The target is the UPF0225 protein FPB0191_00948 from Gammaproteobacteria, or possibly one domain of it. Its site is a surface of beta strands with an adjoining loop.

Target sequence: MKKNIDLCPCCSQQKYTECCQPYHLWQKNAPTAEKLMRSRYSAYALRNVEYLIKTWHPKTLPRKLAEEISEAKWIDLTIHKSWDSQEQNEAFVEFTARFRNTSGKAQKMHEISRFIKQGDHWFYVDGIIE

The starting design, an 87-residue minibinder: LLFLEFSPSDSRAERIRRVADLVASPEFRGLSDAESIAAALLRLDERAERAGYGPAFVFRLAYPPIARRRPDLSHLVVDAYFRLRRQ

Predicted starting complex, target first:
């Protein structure tokens, strides 16, 4: 089945211009950890490194993210759950992403990602990756 | 009480099986709250990391069956695990 080029890479089934693009253009902040996760997945798919750096918590930001970004081709994203932590301003998103690395072999990644809100901004902090 | 040996020479299959056996054990299933479950997983992961296993090796393998068996606790276990790791 052919993918619609106008659809957002995050697999929300919405147009990119109505889904993740406003976040990528800094027109508004992602209002939830789930929306931030989707926007960050789209940023990986579009290789928007600036967005990834700016939405990564400074204490956990990889030293050389721009140089270490995978050249994988992202296939899809499935968000399984998202929930607020008992800690204030903290949330989790559990998801599976499929991708093809440079060898062309399809692989999947399952992660429980932790996000924190500081002011009006959500940040990715860390996660447990399978 | 909960015991799991972590040998660097164990095959991947043996490592996976030992965690599965632990999660199925009466001792582990007897843990009744998320804090106790998360603390047990973290302690085991600290030992596994010392033995050269990857980060969160025990948690990654134990979480799916816990989430299926106790969906009421699954999010709380994640919350507690991450909180305890920060200490």
């Amino acid at each position: 089945m052919k993918k619609n080029i106008d659809l957002c890479p995050c697999c929300s089934q919405q147009k990119y211009t109505e889904c993740c693009q406003p976040y990528h253009l800094w027109q508004k902040n992602a209002p939830t950890a789930e929306k931030l996760m989707r926007s960050r997945y789209s940023a990986y798919a579009l290789r928007n490194v600036e967005y990834l750096i700016k939405t990564w918590h400074p204490k956990t930001l990889p030293r050389k993210l721009a140089e270490e970004i995978s050249e994988a081709k992202w296939i899809d994203l499935t968000i399984h759950k998202s929930w607020d932590s008992q800690e204030q301003n903290e949330a989790f998103v559990e998801f599976t992403a499929r991708f093809r690395n440079t060898s062309g072999k399809a692989q999947k990644m399952h992660e429980i990602s932790r996000f924190i809100k500081q002011g009006d901004h959500w940040f990715y902090v860390d996660g447990i990756i399978e | 009480l909960l015991f799991l040996e972590f040998s660097p020479s164990d095959s991947r299959a043996e490592r996976i099986r030992r965690v599965a056996d632990l999660v199925a054990s009466p001792e582990f299933r007897g843990l009744s709250d998320a804090e106790s479950i998360a603390a047990a997983l973290l302690r085991l992961d600290e030992r596994a990391e010392r033995a050269g296993y990857g980060p969160a090796f025990v948690f990654r393998l134990a979480y799916p069956p816990i989430a299926r068996r106790r969906p009421d606790l699954s999010h709380l276990v994640v919350d507690a695990y991450f909180r305890l790791r920060r200490q």

The target's strands display hydrophobic Trp83, Phe92, Ile112 and Ile128 among charged Lys81, Glu90, Glu94 and Arg114, while its loop carries Ser85, Gln86 and Glu87. The binder meets this surface mainly with its fourth and fifth helices. Every structure and binding outcome here is computed, not measured. Each step alters the best design so far, called the baseline, and all substitutions are in the binder.

## Step 1: Position 75

In silico, changing histidine 75 to asparagine greatly improves affinity over the starting design. In helix 5, His75 rests against the target's Lys81 and Trp83. Asn75 keeps the Trp83 contact and hydrogen-bonds to Lys81, as the binder's Ser74 now does too. A compact amide probably suits this spot because its oxygen can accept a bond from lysine. Asn75 enters the baseline.

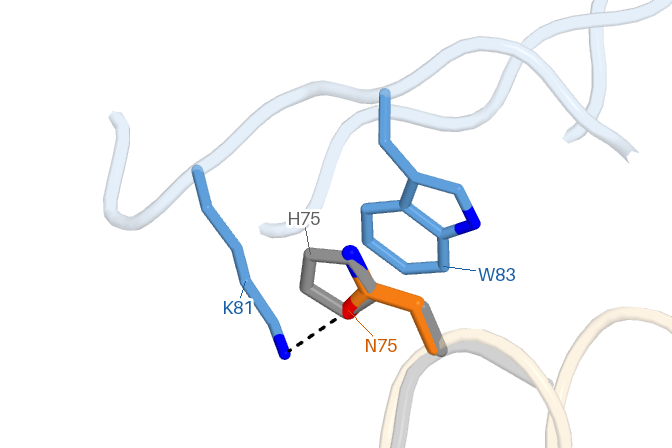
Histidine 75 (gray) to asparagine (orange), with the target's Lys81 and Trp83 in blue. Only one of the repeated predictions is pictured each time, with dashes for its possible hydrogen bonds; the text follows the consensus of the predictions, so the two can differ.

## Step 2: Position 75

Benchmarked against the baseline, asparagine 75 to proline ranks far lower for predicted binding. Proline still touches the target's Trp83 and adds a backbone hydrogen bond to it, but gives up the bond to Lys81. Nearby contacts shift: the binder's Leu76 leaves the target's Gln86, and its Asp79 bonds to Ser85 instead of Trp83. The rigid ring may reseat the helix. Asn75 stays.

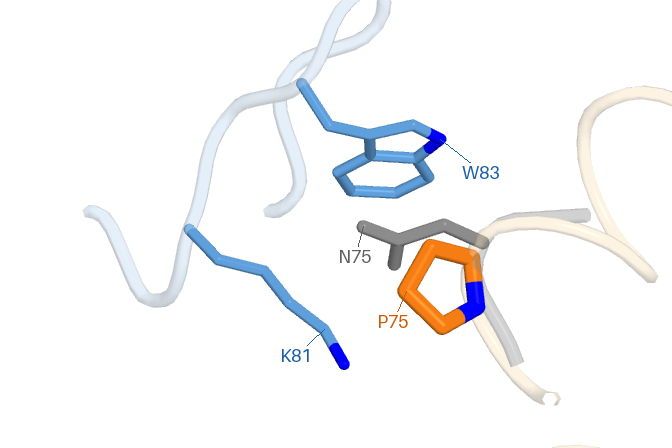
Asparagine 75 to proline, beside the target's Lys81 and Trp83.

## Step 3: Positions 76, 79 and 83

Together, leucine 76 to serine, aspartate 79 to alanine and arginine 83 to isoleucine sharply reduce modelled target engagement. In the baseline, Leu76 leans on the target's Gln86, Asp79 hydrogen-bonds to its Trp83 and Gln86 backbone, and Arg83 forms a salt bridge with its Glu87. The variant cannot be placed reliably and is dropped. It plausibly loses its hold on the loop, though no single substitution can be blamed.

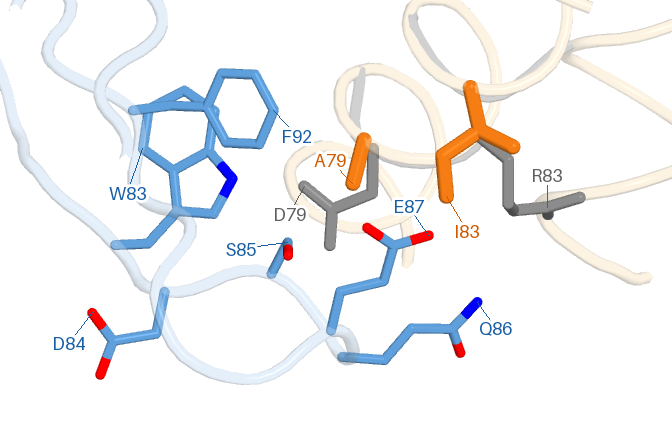
Aspartate 79 to alanine and arginine 83 to isoleucine, with the target's Trp83 through Glu87 and Phe92.

## Step 4: Position 75

Carrying asparagine 75 to tryptophan, the binder is expected to bind far worse than the baseline. No trustworthy arrangement of the complex emerges, so the new contacts are unknown. The large indole lacks the oxygen with which asparagine can engage the target's Lys81, and it may crowd the target's Trp83. The baseline stands.

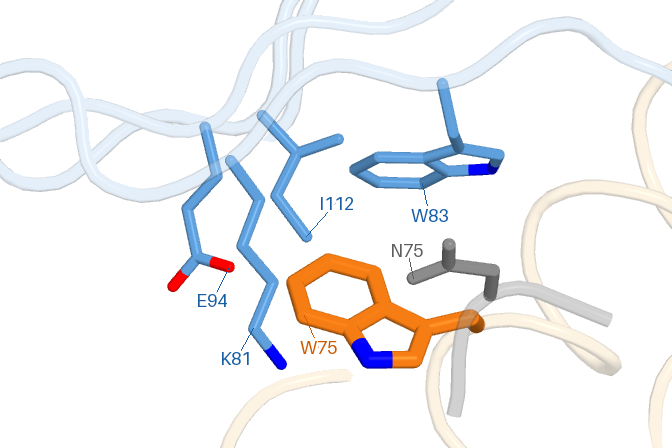
Asparagine 75 to tryptophan, near the target's Lys81, Trp83, Glu94 and Ile112.

## Step 5: Position 78

With valine 78 changed to isoleucine, predicted recognition of the target is much poorer. Both side chains sit against the target's Trp83, Phe92 and Ile112. However, the binder's Asp79 loses its bond to the target's Gln86 backbone, and its Arg83 loses the salt bridge to Glu87. Perhaps valine already fills the space, and the extra carbon nudges helix 5 off the loop. Val78 is retained.

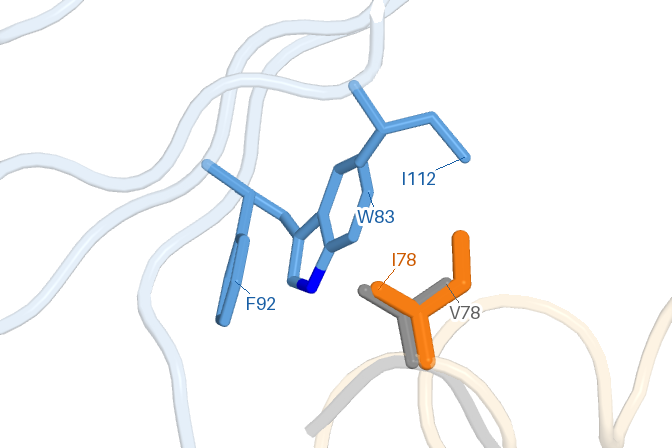
Valine 78 to isoleucine, with the target's Trp83, Phe92 and Ile112.

## Step 6: Position 83

On changing arginine 83 to histidine, computed binding deteriorates. Arginine pairs with the target's Glu87, which the shorter, mostly neutral histidine only grazes. The binder's Asp79 also trades its bond to the target's Trp83 for one to Ser85 and approaches the similarly charged Glu90. These costs seem to outweigh a new backbone bond from the binder's Asn75 to Trp83. Arginine stays.

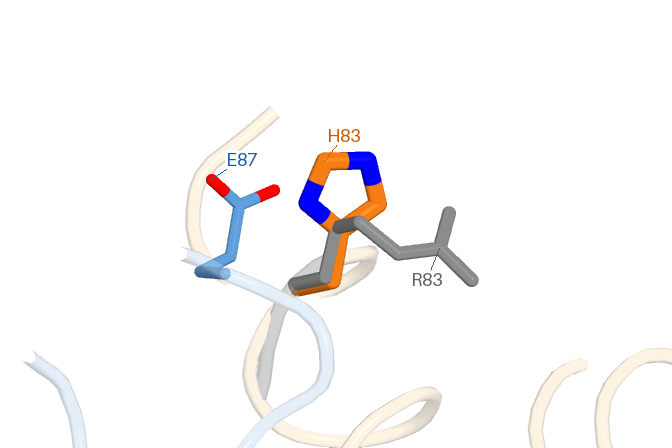
Arginine 83 to histidine, opposite the target's Glu87.

## Step 7: Positions 56, 64 and 75

In silico, combining alanine 56 to glycine, proline 64 to arginine and asparagine 75 to arginine lowers affinity steeply. In the baseline, the loop residue Ala56 touches the target's Ile128, Pro64 in helix 4 has no lasting partner, and Asn75 bonds to the target's Lys81. The variant's placement is uncertain. Arg75 could repel Lys81 and glycine could loosen the binder's loop, but these effects cannot be separated. None is kept.

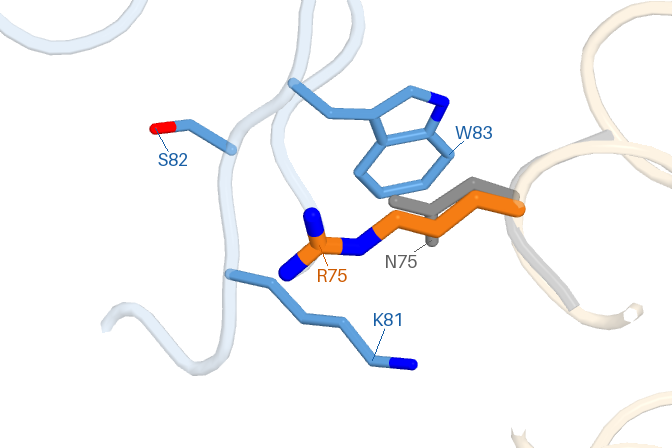
Asparagine 75 to arginine, with the target's Lys81, Ser82 and Trp83.

## Step 8: Positions 2, 22 and 65

Benchmarked against the baseline, a variant with leucine 2 to phenylalanine, leucine 22 to phenylalanine and proline 65 to arginine ranks higher for predicted binding. These positions lie in a loop, helix 1 and helix 4 respectively, and none consistently touches the target before or after.

Elsewhere in helix 4, Phe59 gains contact with the target's Ile112, and Tyr63 meets and hydrogen-bonds to the target's Glu94. The benefit may therefore be indirect, through how that helix sits, and cannot be assigned to any one substitution. All three carry forward.

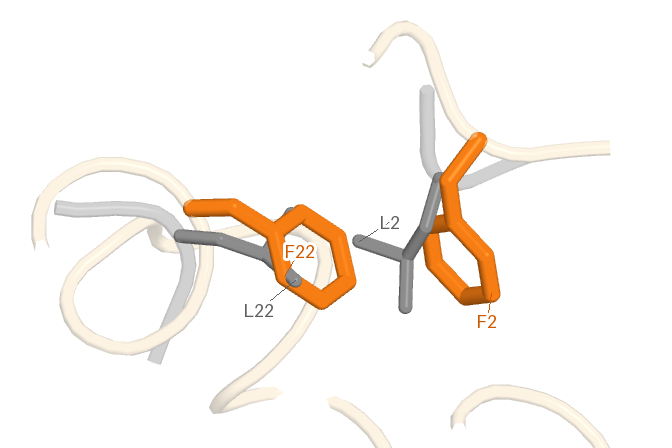
Leucine 2 to phenylalanine and leucine 22 to phenylalanine, with no target residue near enough to draw.

## Step 9: Position 86

The effect of arginine 86 to glutamine is reduced target engagement in the model. Near the end of helix 5, Arg86 forms a salt bridge with the target's Glu90 while lying against its positive Arg114. Glutamine loses the bridge and scarcely reaches Arg114. The charge pair and packing appear to be worth more than relief from repulsion, and Arg86 remains.

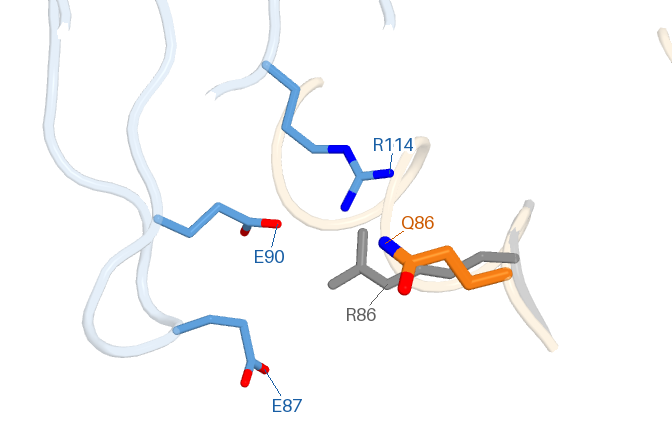
Arginine 86 to glutamine, with the target's Glu87, Glu90 and Arg114.

## Step 10: Position 19

Carrying valine 19 to isoleucine, the binder is predicted to bind like the baseline. Neither side chain at this helix 1 position makes persistent contact with the target. The same added carbon that is costly at position 78 thus seems harmless away from the interface. The baseline keeps Val19.

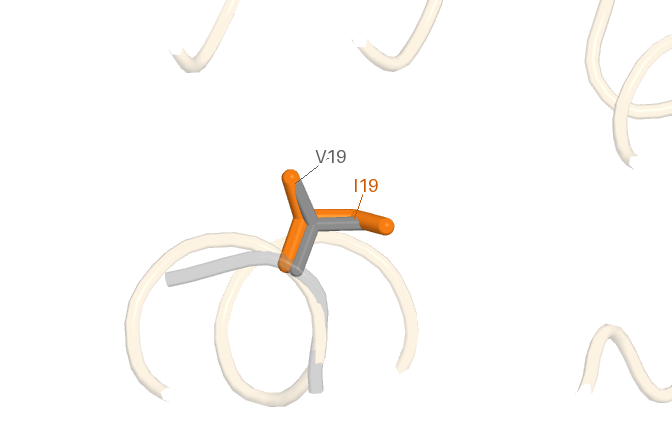
Valine 19 to isoleucine, too far from the target for any of its residues to appear.

## Step 11: Position 79

In the aspartate 79 to glutamate variant, computed recognition of the target is better. Glutamate preserves the hydrogen bonds to the target's Trp83 and Gln86 backbone, adds one to Ser85 and lies against Phe92. The binder's Phe82 also gains contact with the target's Ile112. With the charge unchanged, reach is the likely explanation: aspartate swaps Trp83 for Ser85 in steps 2 and 6, whereas glutamate holds both. Glu79 joins the baseline.

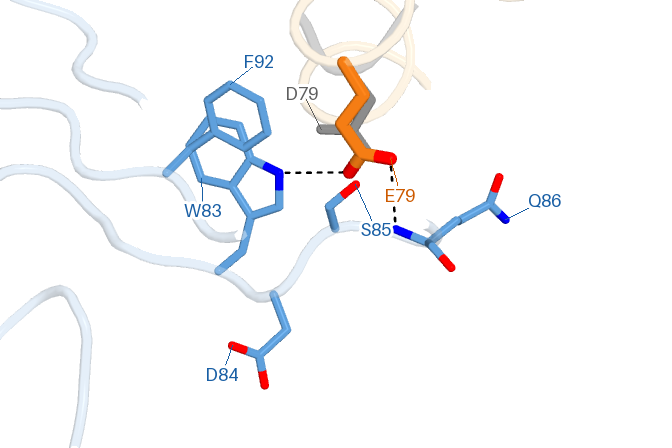
Aspartate 79 to glutamate, with the target's Trp83, Ser85, Gln86 and Phe92.

## Step 12: Position 82

Set against the baseline, phenylalanine 82 to leucine ranks far lower for predicted binding. From helix 5, the ring spans the target's Phe92, Ile112, Arg114, Asp126, Gly127 and Ile128. Leucine no longer reaches Ile112 or Asp126, and the binder's Arg60 and Tyr63 let go of the target's Ile128 and Glu94 respectively. New backbone-mediated bonds to the target's Arg114 and Gly127 do not compensate, suggesting that this patch needs a broad, flat side chain. Phe82 stays.

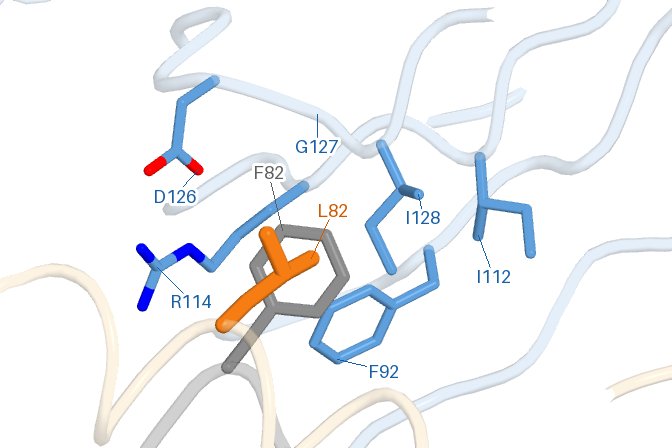
Phenylalanine 82 to leucine, with the target's Phe92, Ile112, Arg114 and Asp126 through Ile128.

## Step 13: Position 60

With arginine 60 changed to threonine, modelled binding holds steady. Arg60 in helix 4 lies along the target's Ile128 and Glu130, while the shorter threonine reaches only Glu130. The binder's Tyr63 again parts from the target's Glu94, so that loss alone is unlikely to explain step 12. The baseline is unchanged.

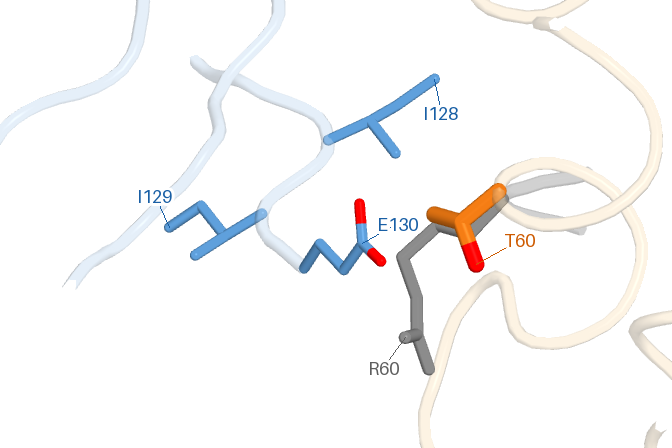
Arginine 60 to threonine, beside the target's Ile128, Ile129 and Glu130.

## Step 14: Position 75

In silico, affinity declines on changing asparagine 75 to isoleucine. The nonpolar side chain still meets the target's Trp83 but cannot hydrogen-bond to Lys81, and the binder's Tyr63 and Ser74 lose their bonds to that lysine as well. Hydrophobic contact apparently cannot replace a polar partner for the charged amine. Asn75 is retained.

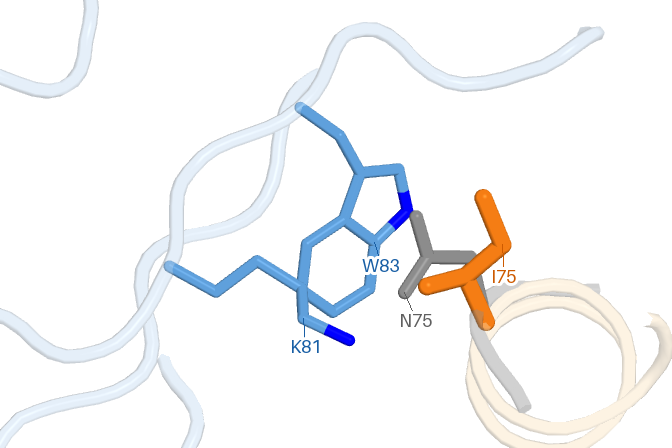
Asparagine 75 to isoleucine, with the target's Lys81 and Trp83.

## Step 15: Position 74

Benchmarked against the baseline, serine 74 to asparagine ranks about equally for predicted binding. Ser74 in helix 5 hydrogen-bonds to the target's Lys81, whereas asparagine merely brushes it, and the bond from the binder's Tyr63 to Lys81 also disappears. These bonds look dispensable, perhaps because Asn75 still serves the lysine. Ser74 stays.

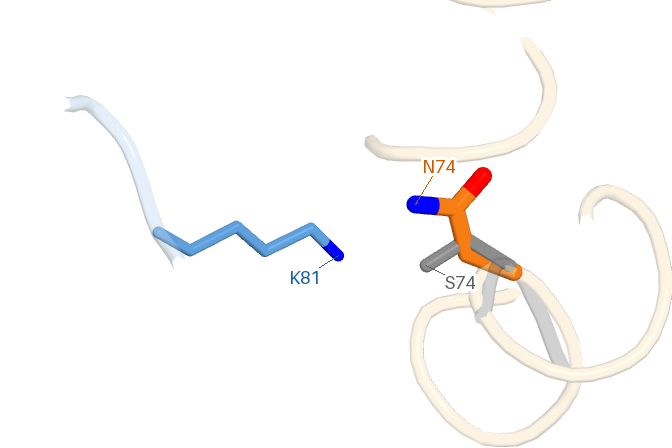
Serine 74 to asparagine, near the target's Lys81.

## Step 16: Positions 76, 79 and 82

The joint effect of leucine 76 to proline, glutamate 79 to lysine and phenylalanine 82 to histidine is a large fall in computed target engagement. No dependable binding geometry is found, so any explanation is tentative. Proline may distort helix 5 where leucine meets the target's Gln86, lysine cannot accept hydrogen bonds from Trp83 and the loop as glutamate can, and histidine brings polarity to the patch around Phe92. Their individual shares are unknown, and all are discarded.

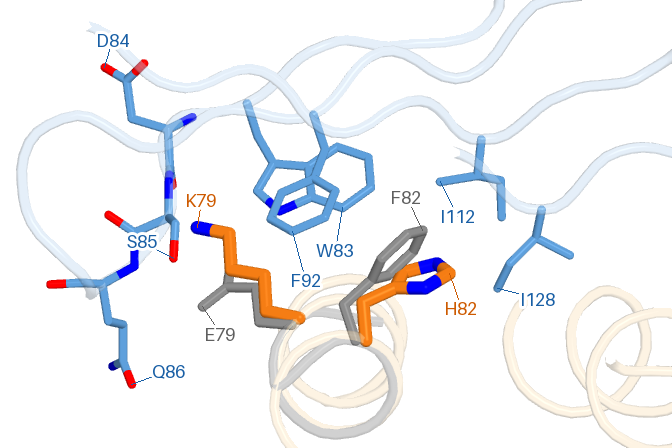
Phenylalanine 82 to histidine and glutamate 79 to lysine, laid onto the earlier design's pose, with the target's Trp83 through Gln86, Phe92, Ile112 and Ile128.

## Step 17: Position 74

Carrying serine 74 to threonine, the binder is expected to bind much like the baseline. Although threonine retains a hydroxyl, serine's hydrogen bond to the target's Lys81 gives way to a glancing contact, and the binder's Tyr63 loses its bond to Lys81 too. As in step 15, these interactions appear optional. The substitution is not adopted.

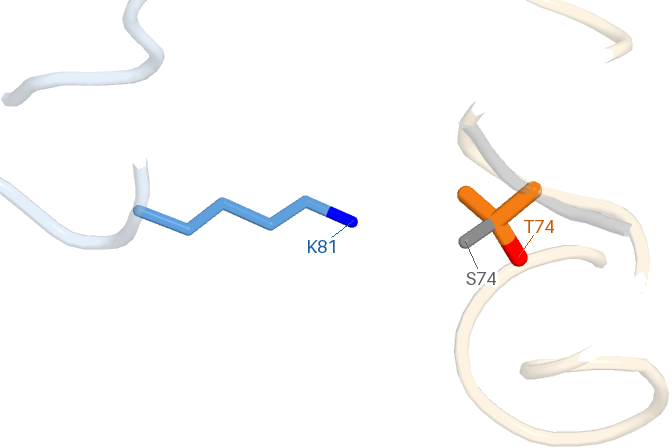
Serine 74 to threonine, near the target's Lys81.

## What the predictions favor

The best design overall comes from step 11 and is predicted to bind far better than the start, with a confidently modelled interface. It carries leucines 2 and 22 to phenylalanine, proline 65 to arginine, histidine 75 to asparagine and aspartate 79 to glutamate.

Final sequence: LFFLEFSPSDSRAERIRRVADFVASPEFRGLSDAESIAAALLRLDERAERAGYGPAFVFRLAYPRIARRRPDLSNLVVEAYFRLRRQ

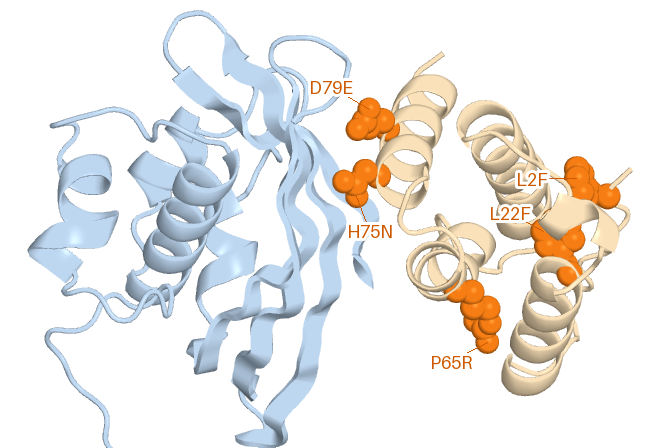
The whole final complex, with the target pale blue, the binder pale orange and side chains that differ from the start as orange spheres.

The predictions favor an interface carried by helix 5, supported by Phe59 and Tyr63 from helix 4. Against the target's hydrophobic strand residues, they prefer a small valine at binder position 78 and a broad phenylalanine at 82. Around this center they favor well-matched polar groups: asparagine at 75 for the target's Lys81, glutamate at 79 for its Trp83 and adjoining loop, and arginines at 83 and 86 for its Glu87 and Glu90.

Binder positions 19, 60 and 74 tolerate the substitutions tried. The predictions argue against extra bulk at 78, a smaller aliphatic residue at 82, proline or hydrophobic residues at 75, and removing the positive charges that face the target's Glu87 and Glu90.